Editing a minibinder against a HicB-like antitoxin

The target is a HicB-like antitoxin domain-containing protein from Synergistota.

Target sequence: MNKCKDTAIYPAIFSYADDGITITFPDLPGCISSAHSDDEALYMARDALGCWLAANETSGNSLPAPSAPQNIKCSKNQAVFIIDVWLPLYREERLSGSVKKNVTIPIWLNAAAEKAGLNFSKILQAGLKASLRIQ

Starting binder sequence: GAEELKRMNESLGQQLFEIMSQRGGISVLAILEALRQLILSYIAVVQAMLEAATDPEDRELIEDYLIDIYVKLFRVERMQEERRQ

Predicted complex (target, then binder):
């Protein structure tokens, strides 16, 4: 069975403002990022795409087909860039196992989280993953 | 259940895209704050859904989605923090 497409390619829209660049993917509406410069924007776009696609794989959702870049309409302050990623870099399957961590949180926050029925372990893991990937 | 969460996620994604694609020279900081507020509103709704849900399978799906939304929030907040300093 050949399921080893480890490379994904999607067009991104860079939208330029006075204080930076916003990054969107028209085929992947929740895949967003920002940057201060073109050099940073390429890195941030690739990172956002890789993270989004890896999360999408874990959720089992199908992938939309990439749009043809020439069909994407841009305003004067926008440009289209083709972004590629190597997905294994963003997959976490090699990191298995768990450790216990004792943490201290404010009493009011603990009470609110328990009332809301939040799963502390899942929330903590999501926060750590987001912080590590954004770096 | 799953179909409702899928529709919510598609709606959130489309709204995030629309906000981020705003024209007219709106600052990145203003865009990020708008995104943060939108994400917080979805968190509140999904938290209410979790409080109301009793079926364990439904609760797990809602919890997983809530975590996905929190990841989006953390990313936006990190983008904001990097621009302040």
């Amino acid at each position: 069975m050949n399921k080893c497409k480890d490379t994904a390619i999607y067009p991104a829209i860079f939208s330029y403002a006075d204080d930076g660049i916003t990054i969107t993917f028209p085929d992947l509406p929740g895949c967003i990022s920002s940057a201060h410069s073109d050099d940073e924007a390429l890195y941030m776009a690739r990172d956002a795409l890789g993270c989004w696609l890896a999360a999408n794989e874990t959720s089992g959702n199908s992938l939309p087909a990439p749009s043809a870049p020439q069909n994407i309409k841009c305003s004067k302050n926008q440009a289209v860039f083709i972004i590629d990623v190597w997905l294994p870099l963003y997959r976490e399957e090699r990191l298995s196992g768990s450790v216990k961590k004792n943490v201290t949180i404010p009493i009011w926050l603990n009470a609110a989280a328990e009332k809301a029925g939040l799963n502390f372990s899942k929330i903590l893991q999501a926060g750590l993953k987001a912080s590590l990937r954004i770096q | 259940g799953a179909e409702e969460l899928k529709r919510m996620n598609e709606s959130l994604g489309q709204q995030l895209f629309e906000i981020m694609s705003q024209r007219g020279g709106i600052s990145v900081l203003a865009i990020l704050e708008a995104l943060r507020q939108l994400i917080l509103s979805y968190i509140a709704v999904v938290q209410a859904m979790l409080e109301a849900a009793t079926d364990p399978e439904d609760r797990e799906l809602i919890e997983d989605y809530l975590i996905d939304i929190y990841v989006k929030l953390f990313r936006v907040e990190r983008m904001q923090e990097e621009r302040r300093q």

All structures and outcomes here are model predictions, not experimental results.

Step 1. Does the binder's E63→G variant bind more tightly than the starting design, our initial reference? Prediction: No, modelled binding is essentially unchanged. In helix 3, E63 only grazes target G117 and K122, so little seems lost when glycine makes no lasting contact. The reference stays.

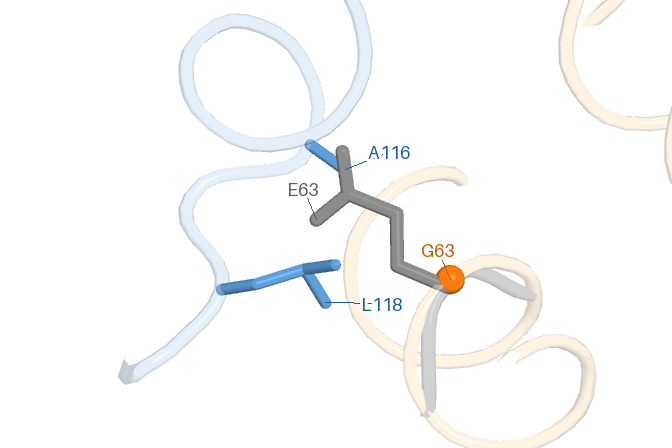
E63→G near target A116 and L118, with the old binder overlaid on the new pose (old side chain gray, new orange, target residues blue). Only one of the repeated predictions is pictured each time, with dashes for its possible hydrogen bonds; a bond that most other predictions lack is treated as absent in the text.

Step 2. Is R23→G/E82→R worth making? Prediction: Probably, yes; a gain in binding is expected. Binder loop position 23 gives up its packing against target S75. In helix 3, arginine replaces a glutamate close to target E40, plausibly relieving repulsion, though neither edit is tested alone. Binder R83 also trades a hydrogen bond to target A35 for a salt bridge with target D19. This variant becomes the reference.

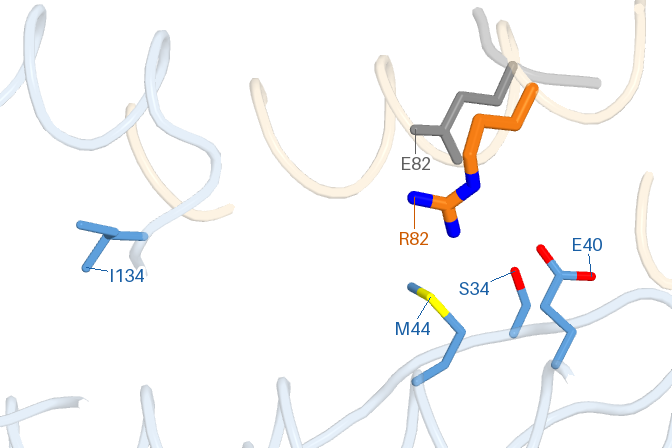
E82→R with target S34, E40, M44 and I134.

Step 3. Tighter or looser binding after L32→Y/E60→F? Prediction: Far looser, with no reliably modelled complex. Binder L32 and E60 previously just brush target S34 and K122, respectively. An aromatic ring may be too bulky at one site, but the contacts cannot say which. Both edits are dropped.

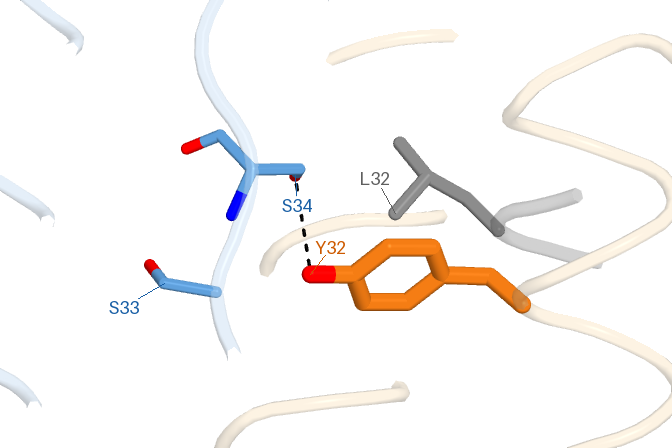
L32→Y with target S33 and S34.

Step 4. Does R59→E bind more tightly than the reference? Prediction: No, computed binding is about the same. Neither side chain at this helix 3 position holds a contact with the target, which probably explains why reversing the charge matters so little. R59 stays.

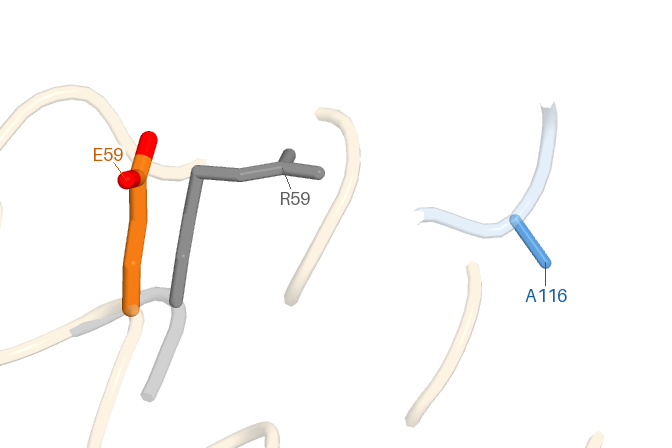
R59→E with target A116.

Step 5. Would S27→N be worthwhile? Prediction: Probably not; binding is expected to fall. Binder loop residue S27 lightly touches target A17 and D19, whereas the larger asparagine presses against D19. This may shift the binder, whose S21 loses hydrogen bonds to target T24 and Q78 while its G13 gains one to target G30. Serine stays.

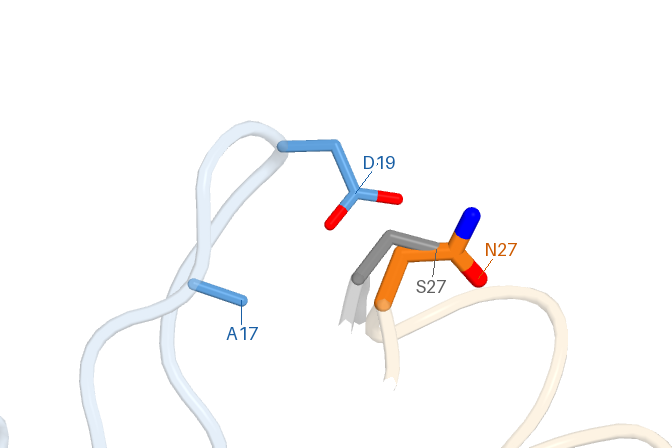
S27→N with target A17 and D19.

Step 6. Tighter or looser after D64→E? Prediction: Neither, really, in the model. Binder D64 forms a salt bridge from helix 3 to target K122, which the longer glutamate only skims. The bridge appears to contribute little, and the reference stands.

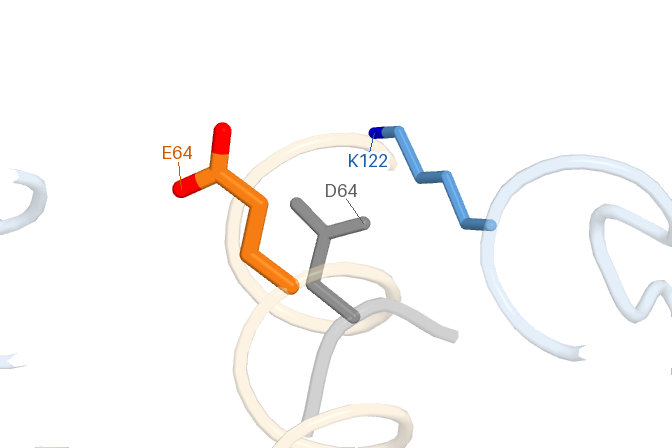
D64→E with target K122.

Step 7. Does F17→V/K72→R hold the target more tightly than the reference? Prediction: No, computed binding is far weaker, with no convincing bound arrangement. In helix 1, binder F17 rests against target T24, F25, P26 and P29, while binder K72 hardly reaches target G30. Losing the broad ring is the likelier cause, although the edits are not separated. Neither is kept.

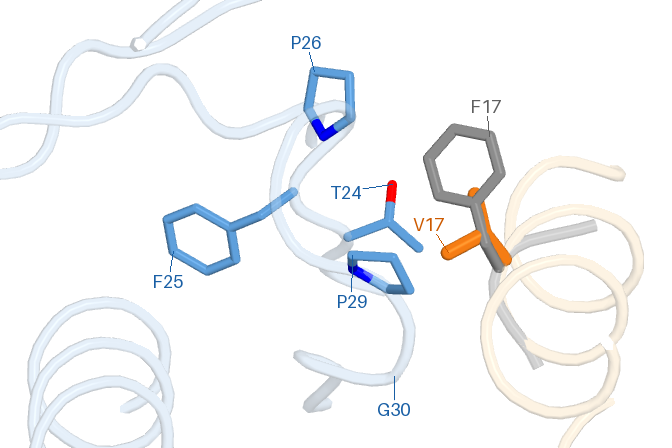
F17→V with target T24, F25, P26, P29 and G30.

Step 8. Is R83→M worth a try? Prediction: Yes, a large gain in binding is expected. Near the end of helix 3, arginine forms a salt bridge and a hydrogen bond with target D19 and touches target H36. Methionine instead lies along target S34, A35 and H36, and the backbone of binder R82 gains a hydrogen bond to H36. A flexible, uncharged chain seems to fit this surface better. The variant becomes the reference.

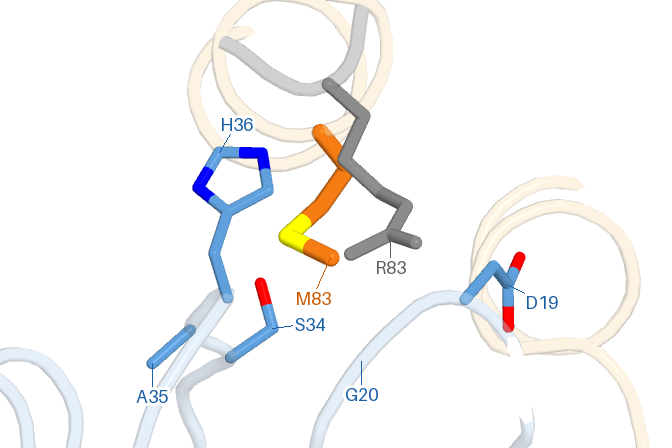
R83→M with target D19, G20, S34, A35 and H36.

Step 9. Tighter or looser after L35→K/L50→A? Prediction: Much looser; no dependable complex is modelled. These helix 2 leucines make only glancing contact with target I32 and A116, respectively, too little to explain the result. Adding charge or removing hydrophobic bulk may disturb the binder's own fold. Both leucines stay.

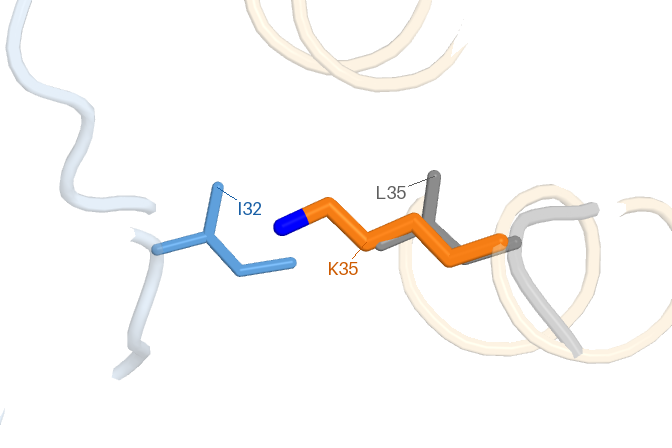
L35→K near target I32, with the variant overlaid on the earlier design's pose.

Step 10. Does E51→G bind more tightly than the reference? Prediction: No, modelled binding hardly moves. Helix 2 loses a faint contact with target K115, suggesting that this glutamate adds little, while binder F17 picks up target I13. The edit is not kept.

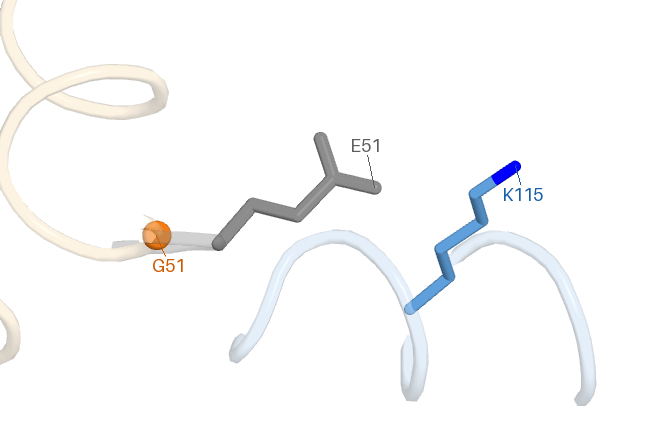
E51→G with target K115.

Step 11. Would L29→E/M83→I pay off? Prediction: No, binding is expected to fall sharply. Binder position 29 keeps its backbone hydrogen bond to target D19 but now puts a negative charge beside that aspartate. The branched isoleucine leaves methionine's patch on target S34, A35 and H36 and leans on D19. Repulsion, lost packing or both could be responsible. The reference stands.

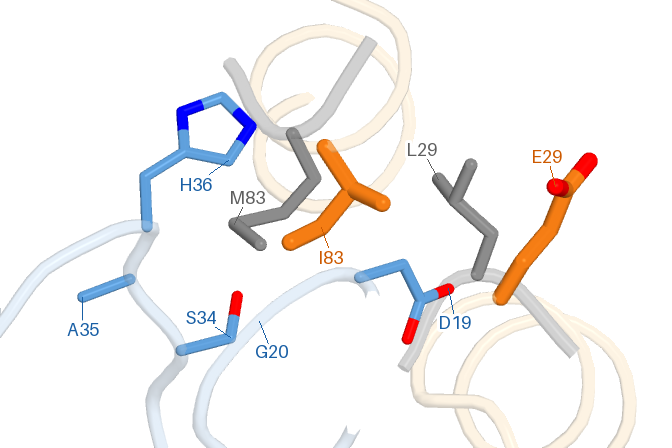
M83→I and L29→E with target D19, G20, S34, A35 and H36.

Step 12. Tighter or looser after F17→W/G25→L? Prediction: Looser, as modelled. Tryptophan loses phenylalanine's contacts with target T24, F25, P26 and P29, perhaps because it is too large. Leucine loses the loop glycine's light contacts with target Y16, A17 and N77. Hydrogen bonds to target T22 and T24 also disappear, though others form to N77 and H36. Either edit could contribute, and both are dropped.

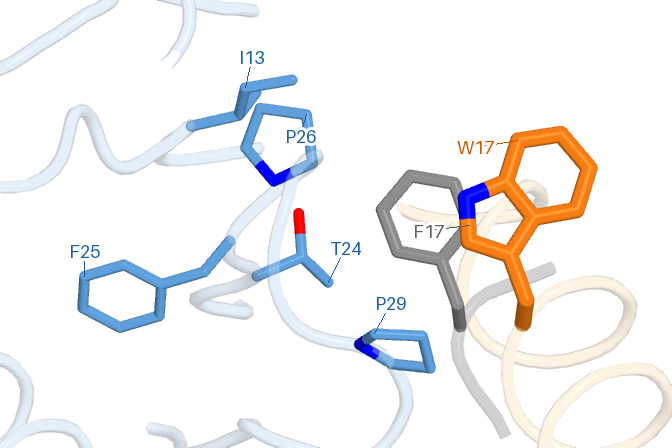
F17→W with target I13, T24, F25, P26 and P29.

Step 13. Does I31→K/R59→Y bind more tightly than the reference? Prediction: Yes, modelled binding is much tighter. Where I31 in helix 2 only grazes target T22, lysine both packs against it and hydrogen-bonds to it, as suits a long chain with a polar tip. Tyrosine gives the previously unengaged binder position 59 a hydrogen bond to the backbone of target G117.

Elsewhere, binder G24 gains a backbone hydrogen bond with target K76, and binder S21 swaps its hydrogen bond to target T24 for packing. The credit cannot be divided, and both edits enter the reference.

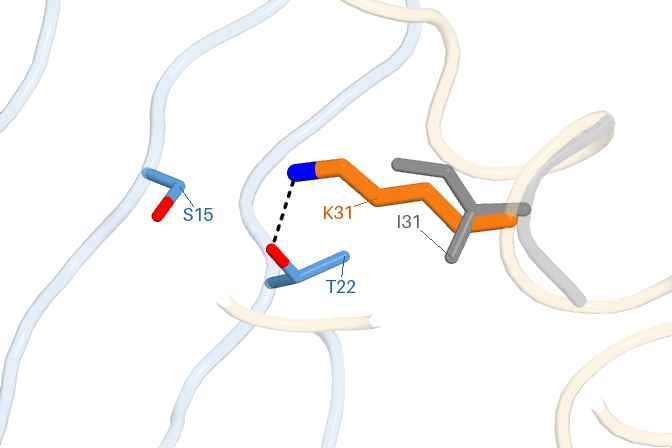
I31→K with target S15 and T22.

Step 14. Is D64→Y worth making? Prediction: Not for binding; no change is expected. Tyrosine gives up the salt bridge to target K122 and finds no stable partner, again suggesting that the bridge is dispensable. D64 stays.

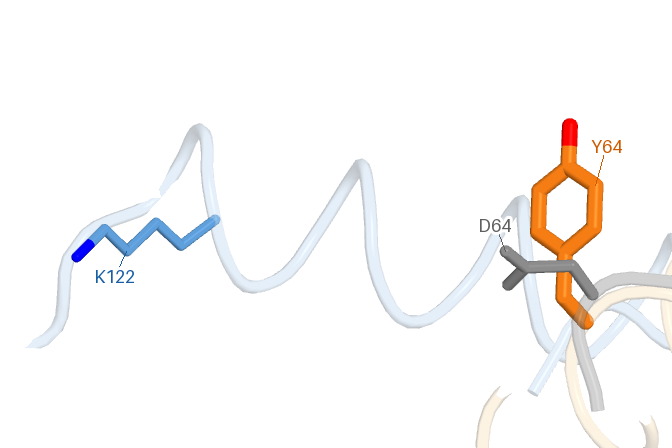
D64→Y with target K122.

Step 15. Tighter or looser after Q22→A/I67→L? Prediction: Neither; computed binding holds level. Binder position 22 still skims target S15 and Q78, and leucine sits against target K122 and I123 as the similarly sized isoleucine does. Binder G24 loses its bond to target K76 at no evident cost. The reference stands.

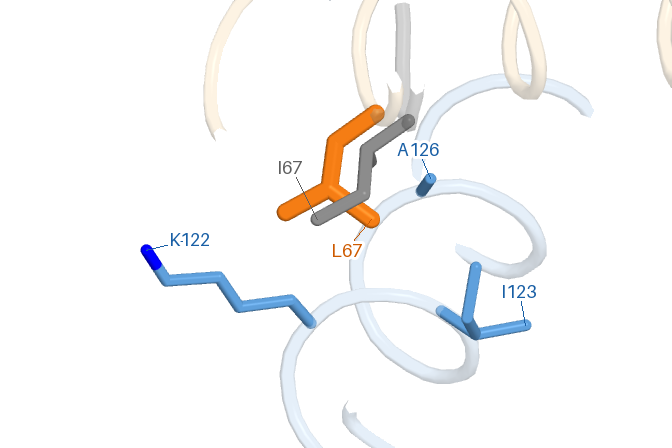
I67→L with target K122, I123 and A126.

Step 16. Does E60→I/I67→V bind more tightly than the reference? Prediction: No, modelled binding is about equal. Binder position 60 has no lasting contact either way. The shorter valine keeps target K122 but loses I123, suggesting some tolerance of size here. Neither edit is kept.

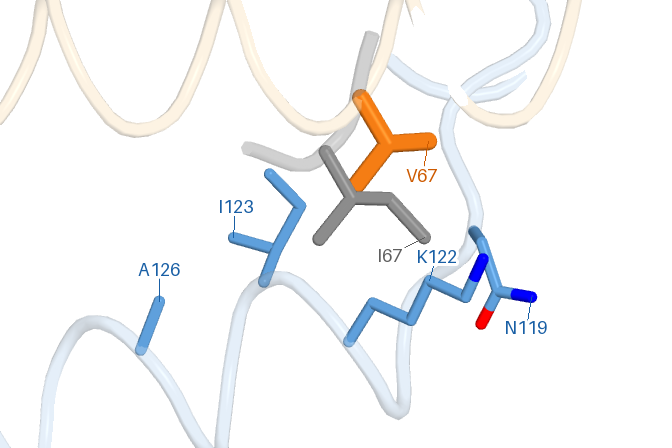
I67→V with target N119, K122, I123 and A126.

Step 17. Is there anything to gain from F17→Y/V28→A? Prediction: No change in binding is expected. Tyrosine loses target I13 but still covers T24, F25, P26 and P29, probably because its ring matches phenylalanine's. Alanine keeps the backbone hydrogen bond to target D19, while valine's packing across target D19 to T22 shrinks to G20 alone. The reference stays.

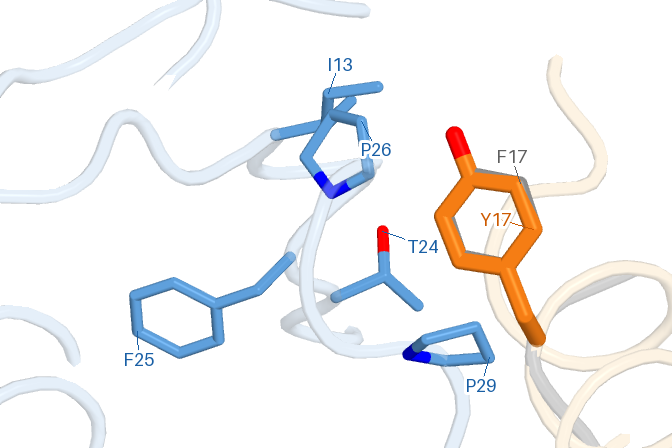
F17→Y with target I13, T24, F25, P26 and P29.

The best design in the series carries R23→G/I31→K/R59→Y/E82→R/R83→M and is predicted to bind far better than the start.

Final binder sequence: GAEELKRMNESLGQQLFEIMSQGGGISVLAKLEALRQLILSYIAVVQAMLEAATDPEDYELIEDYLIDIYVKLFRVERMQERMRQ

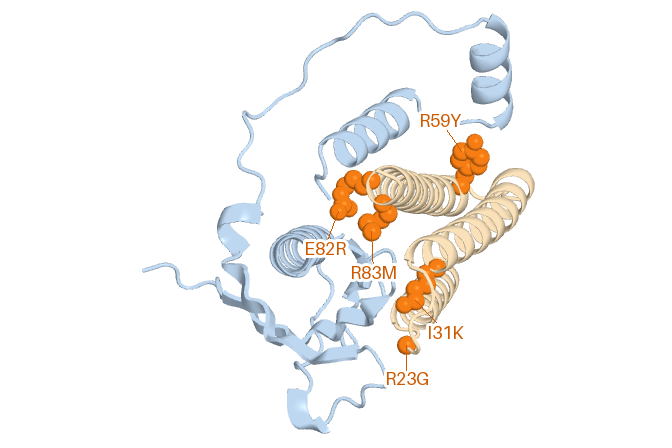
The final complex, with the target pale blue, the binder pale orange and side chains that differ from the start as orange spheres.

What does this target want from a binder? The predictions favor phenylalanine or tyrosine at binder position 17, against target T24, F25, P26 and P29, and methionine at binder position 83, along target S34 to H36. They also favor binder K31 against target T22, binder Y59 reaching target G117, and binder R82, which pairs with target E40 in the final complex, though each of these arrives with a second edit. Binder position 67 accepts several aliphatic side chains, and position 64 need not keep its salt bridge.

Beside target D19, which takes hydrogen bonds from binder positions 27 to 29, the predictions prefer serine to asparagine at 27. Less certainly, because the edits are paired, they argue against giving the binder a negative charge at 29, valine or tryptophan at 17, or isoleucine at 83, and against replacing its helix 2 leucines at 32, 35 and 50.